The target is a YlbF family regulator from Eubacteriales.

Target sequence: MDAIQAVRELGKAIQEDERYIEYAKAKKANDEDTELQNLIGEFNLIRQNAAMEYNKPEEEQDKEKLQKLNADMQEAYEKVMTNENMALFTVTKQGMDDLMNQVNTVLTLTLQGADPMTCPTTQSSGCTGSCATCGGCG

Starting minibinder sequence: SREEAAEVALQLEMLLLAHEFLGMDAADLAFIWRFQRDRARETGDPELIRLAEEVGREIERILRAAQ

All structures here are predicted, and every binding outcome is computed from their interfaces rather than measured.

## Variant 1: R34S

R34, on the binder's second helix, only grazes target Q61. As a result of R34S, predicted affinity drops, and the starting design stays. The model cannot place this variant on the target with confidence. So faint an original contact does not explain the loss.

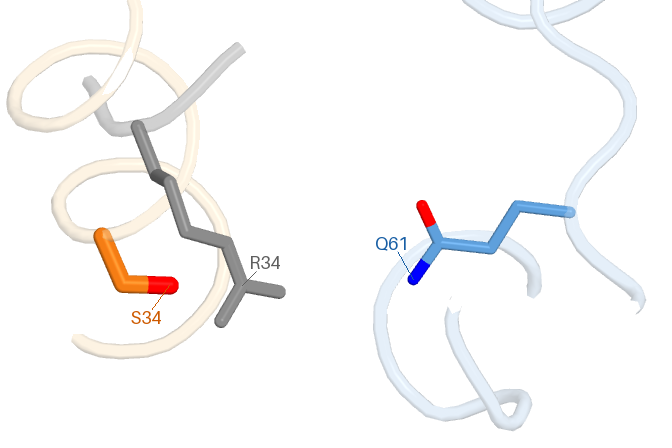
R34S beside target Q61, with the old side chain in gray, the new one in orange and the target in blue. Dashes in these pictures mark polar contacts in a single prediction; the text goes by what most predictions agree on, which may be fewer bonds.

## Variant 2: L17G

L17, on the binder's first helix, rests against target Y77. L17G greatly improves predicted affinity and is carried forward. Glycine hardly reaches Y77, but binder F21 gains contact with target M81. Removing the leucine may let this part of the helix settle more closely against the target.

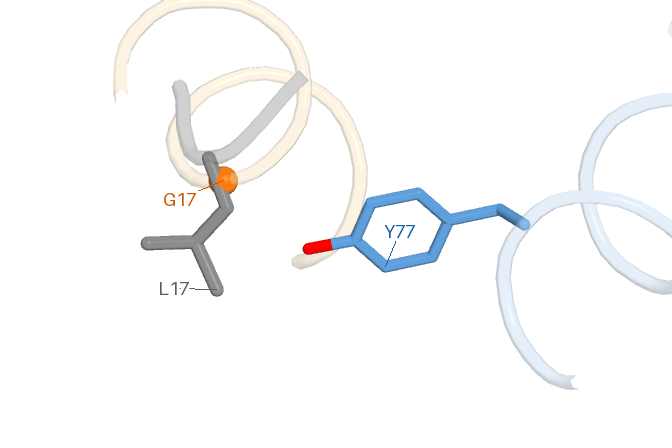
L17G beside target Y77.

## Variant 3: F21R

Binder F21, late in helix 1, lies against target M81, T90 and K93. With F21R, the binder is expected to bind far less strongly than the best design so far. Arginine keeps M81 and T90 but loses K93, and binder E20 loses its salt bridge to that lysine. A positive charge probably suits this patch much less well than an aromatic ring does.

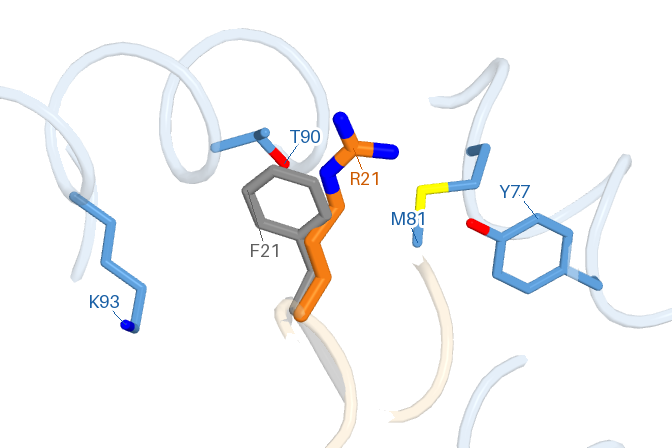
F21R with target Y77, M81, T90 and K93.

## Variant 4: Q11H and A18R

On binder helix 1, Q11 touches target N70 and Q74 and hydrogen-bonds to the N70 backbone, while A18 meets target F43 and Y77. For Q11H with A18R, the model expects binding to fall sharply. No reliable pose emerges. Arginine may crowd the aromatic residues around position 18, but neither mutation can be blamed alone.

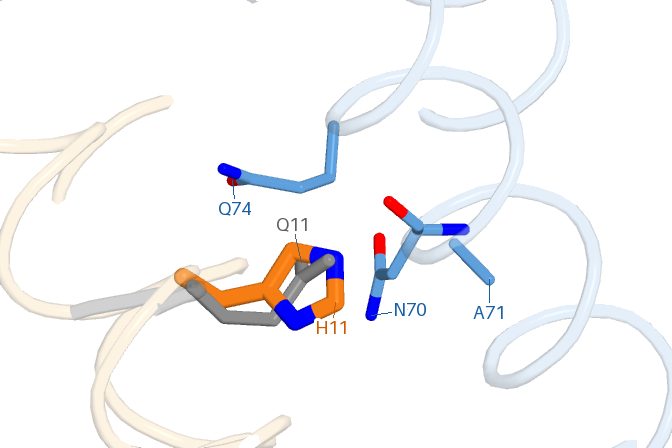
Q11H with target N70, A71 and Q74, the variant overlaid on the earlier design's pose.

## Variant 5: Q11W and E20W

Binder Q11 sits against target N70 and Q74, and binder E20 forms a salt bridge with target K93 near the negatively charged D97. As a result of Q11W and E20W, much predicted affinity is lost. The binder's placement is again uncertain. Bulky tryptophan may fit poorly at either polar site, or at both.

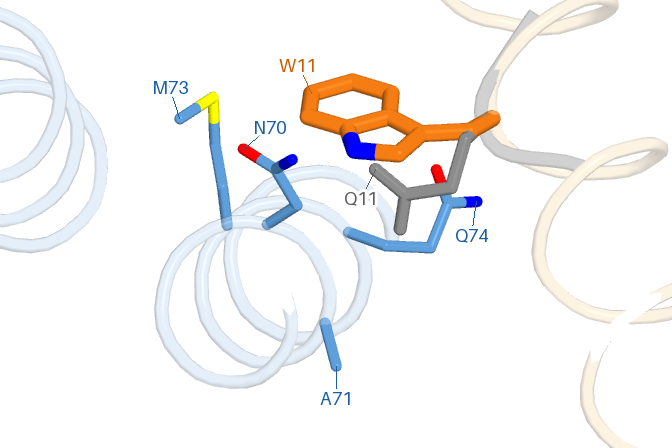
Q11W with target N70, A71, M73 and Q74, the variant overlaid on the earlier design's pose.

## Variant 6: L10R

L10, on binder helix 1, just brushes target Q74. L10R improves predicted affinity and joins L17G in the best design so far. Arginine lightly touches target Q74 and E78. Attraction to the glutamate may help, though such slight contacts leave the reason uncertain.

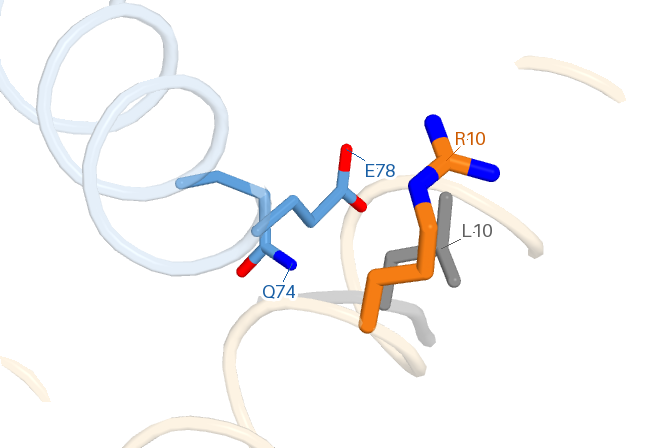
L10R with target Q74 and E78.

## Variant 7: D28E and F31P

On binder helix 2, D28 forms a salt bridge with target R47, and F31 leans on target Y54. Given D28E and F31P, the binder is predicted to bind more strongly, and both are carried forward.

E28 keeps the salt bridge and P31 still meets Y54. The backbones of binder L22 and G23 gain hydrogen bonds to R47, while binder A18 loses target Y77. The longer glutamate may position R47 better, or proline may adjust the helix; their effects cannot be separated here.

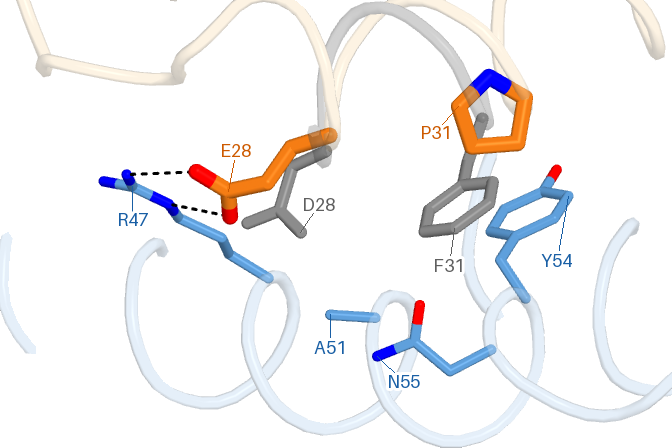
D28E and F31P with target R47, A51, Y54 and N55.

## Variant 8: E7Y

E7, early in binder helix 1, scarcely reaches target A71. For E7Y, the model expects binding to hold about level, so the mutation is not kept. Tyrosine lies against target A71 and Q74 and hydrogen-bonds to the A71 backbone, and binder Q11 gains a hydrogen bond to Q74. Extra contacts at this edge apparently add little.

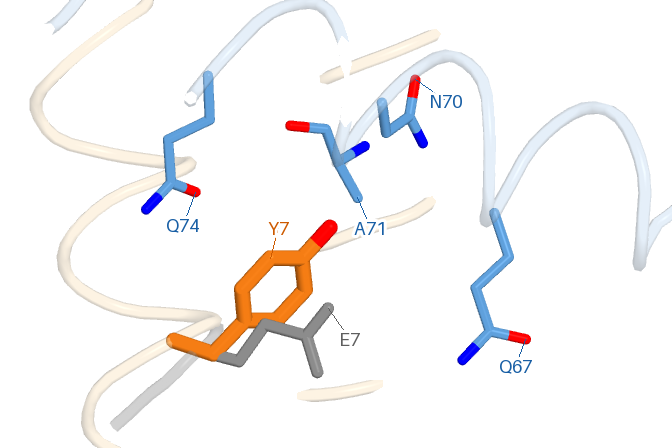
E7Y with target Q67, N70, A71 and Q74.

## Variant 9: E20N

Binder E20 pairs with target K93 but also sits near the like charge of target D97. As a result of E20N, predicted affinity is essentially neither gained nor lost, and E20 stays. The new residue hydrogen-bonds to K93 through its backbone, and binder F21 loses contact with target F89. Giving up an attraction and a repulsion together may roughly cancel out.

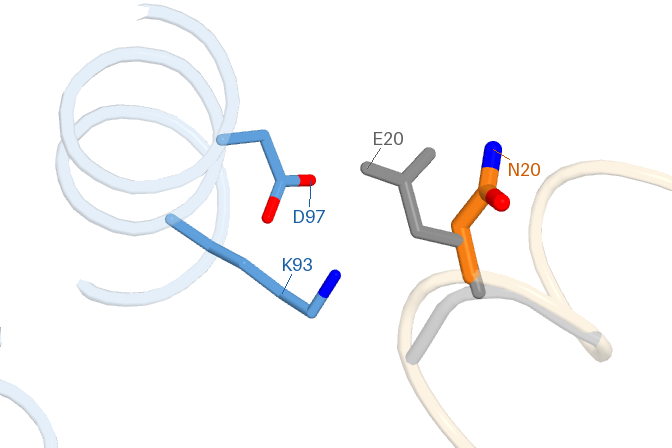
E20N with target K93 and D97.

## Variant 10: F35R

F35, on binder helix 2, nestles among target Y54, K63, L66 and Q67. F35R leaves predicted affinity much as it is and is not adopted. Arginine finds no lasting partner, while binder Q11 gains a hydrogen bond to target Q74. The ring seems to matter less than its contacts suggest.

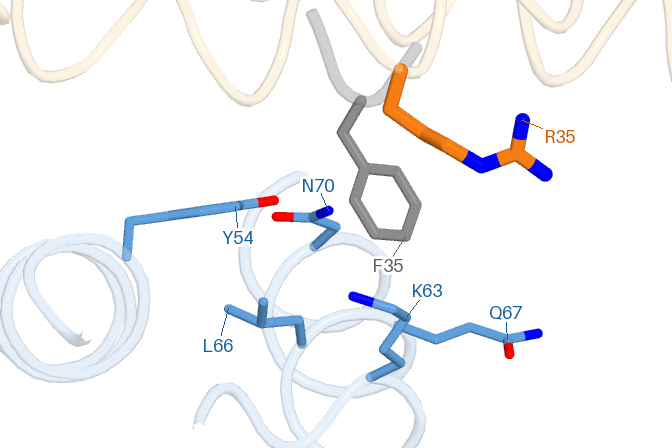
F35R with target Y54, K63, L66, Q67 and N70.

## Variant 11: E7S

Binder E7 makes only glancing contact with target A71. With E7S, the binder is expected to bind about as strongly, so E7 remains. Serine has no stable target contact. Binder R10 and Q11 settle against target Q74, and binder R39 against target Q67, while Q11 loses its hydrogen bond to target N70. Position 7 appears to accept large and small side chains alike.

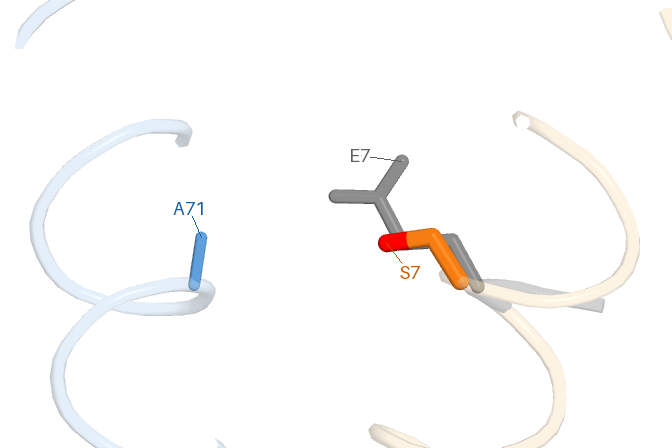
E7S beside target A71.

## Variant 12: I32V and Q36L

On binder helix 2, I32 touches target Y54 and M73, and Q36 skims target N70. For I32V with Q36L, the model expects little change in binding, and neither is kept. Valine retains only Y54, and leucine still skims N70. Binder M24 loses target F43, and binder R10, Q11 and R39 change contacts as in the previous variant. These small gains and losses may balance.

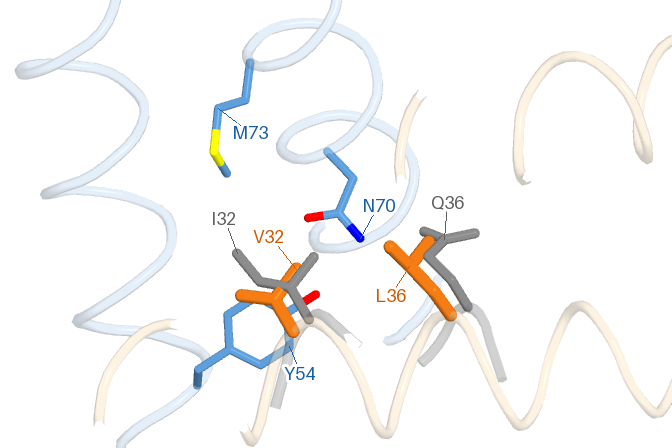
I32V and Q36L with target Y54, N70 and M73.

## Variant 13: F35N

A small polar side chain replaces binder F35, which contacts target Y54, K63, L66 and Q67. As a result of F35N, predicted affinity hardly moves, and F35 stays. Asparagine merely brushes target N70. Together with F35R, this suggests that the aromatic packing here is dispensable.

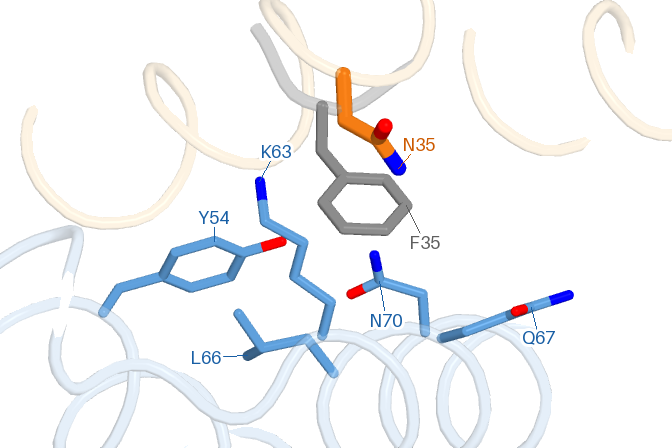
F35N with target Y54, K63, L66, Q67 and N70.

## Variant 14: L22R

L22, at the end of binder helix 1, sits among target I40, F43, Y77 and V80, and its backbone hydrogen-bonds to target R47. L22R greatly weakens predicted affinity. The pose shifts, arginine forms a salt bridge with target D31, and binder F21 loses target F89, T90 and K93. The hydrophobic pocket probably cannot accommodate a charge, and new contacts from binder M14 and A18 do not compensate.

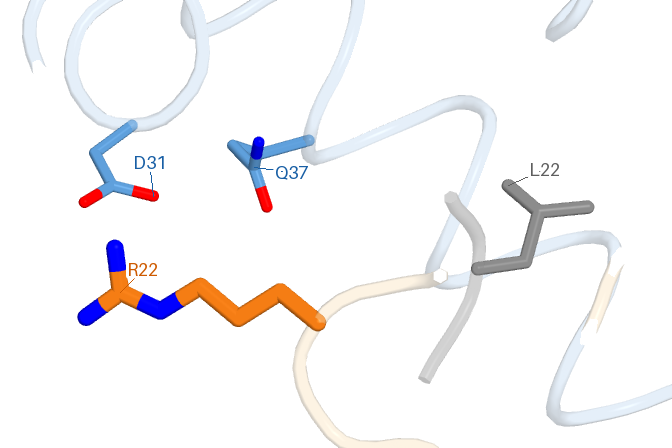
L22R with target D31 and Q37, the old binder overlaid on the new pose.

## Variant 15: E28R

Binder E28 lies along target R47 and forms a salt bridge with it. If E28R reverses that charge, the binder is predicted to bind far less strongly. R28 still touches R47 and hydrogen-bonds to it through the backbone, but the salt bridge disappears, as do the hydrogen bonds from binder L22 and G23. Repulsion between the arginines likely disrupts this network.

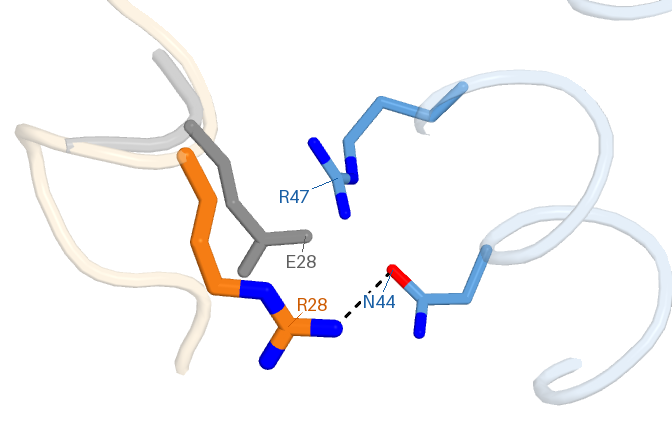
E28R with target N44 and R47, the old binder overlaid on the new pose.

## Variant 16: M14Q and F21R

On binder helix 1, M14 touches target M73, Q74 and Y77, and F21 now covers target M81, M86, F89, T90 and K93. For M14Q with F21R, the model expects binding to fall. Q14 gives up M73 and hydrogen-bonds to target E78. R21 rests only on M81 and brings its charge near K93, which loses its salt bridge with binder E20. Variant 3 makes F21R the likely cause, while the effect of M14Q alone is unknown.

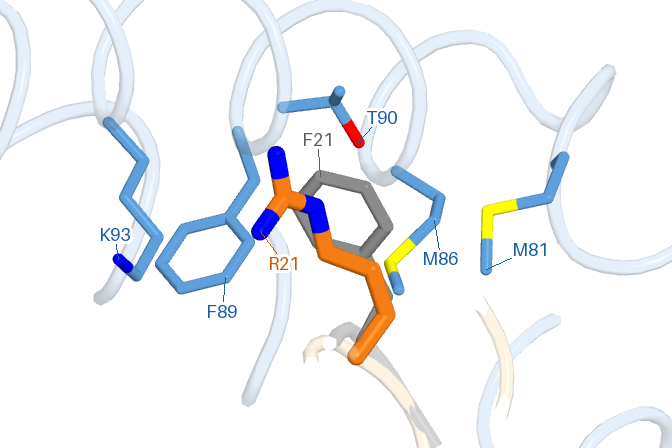
F21R with target M81, M86, F89, T90 and K93.

## The overall best and what the target wants

The best design is variant 7, which carries L10R, L17G, D28E and F31P. It has a confidently modelled interface and is predicted to bind far better than the start.

Final sequence: SREEAAEVARQLEMLLGAHEFLGMDAAELAPIWRFQRDRARETGDPELIRLAEEVGREIERILRAAQ

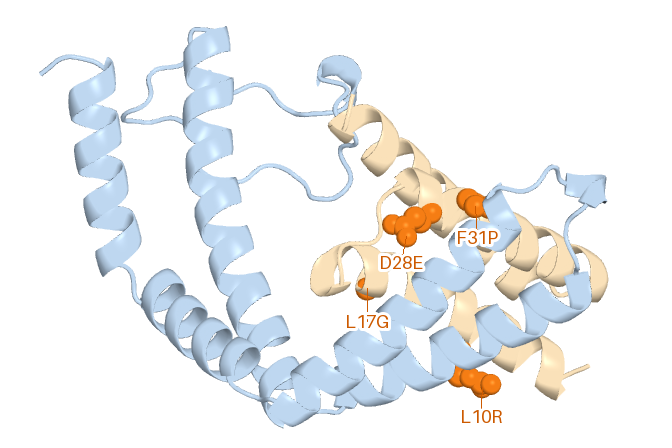
The final complex, with the target in pale blue, the binder in pale orange and the side chains that differ from the start as orange spheres.

The predictions favor an interface carried by binder positions 21, 22 and 28. They prefer an aromatic ring at 21 for the target patch around M81, T90 and K93, and a hydrophobic side chain at 22 for the pocket of I40, F43, Y77 and V80. At 28 they prefer an acid to pair with target R47. Arginine is best avoided at all three.

They also favor glycine over leucine at binder position 17, arginine at 10, and E28 together with P31. Binder positions 7, 20, 32, 35 and 36 tolerate some change, so a contact gained or lost need not alter predicted binding. Keeping binder R34 is favored for unclear reasons, and bulky replacements at 11, 18 and 20 call for caution, although that evidence comes only from paired mutations.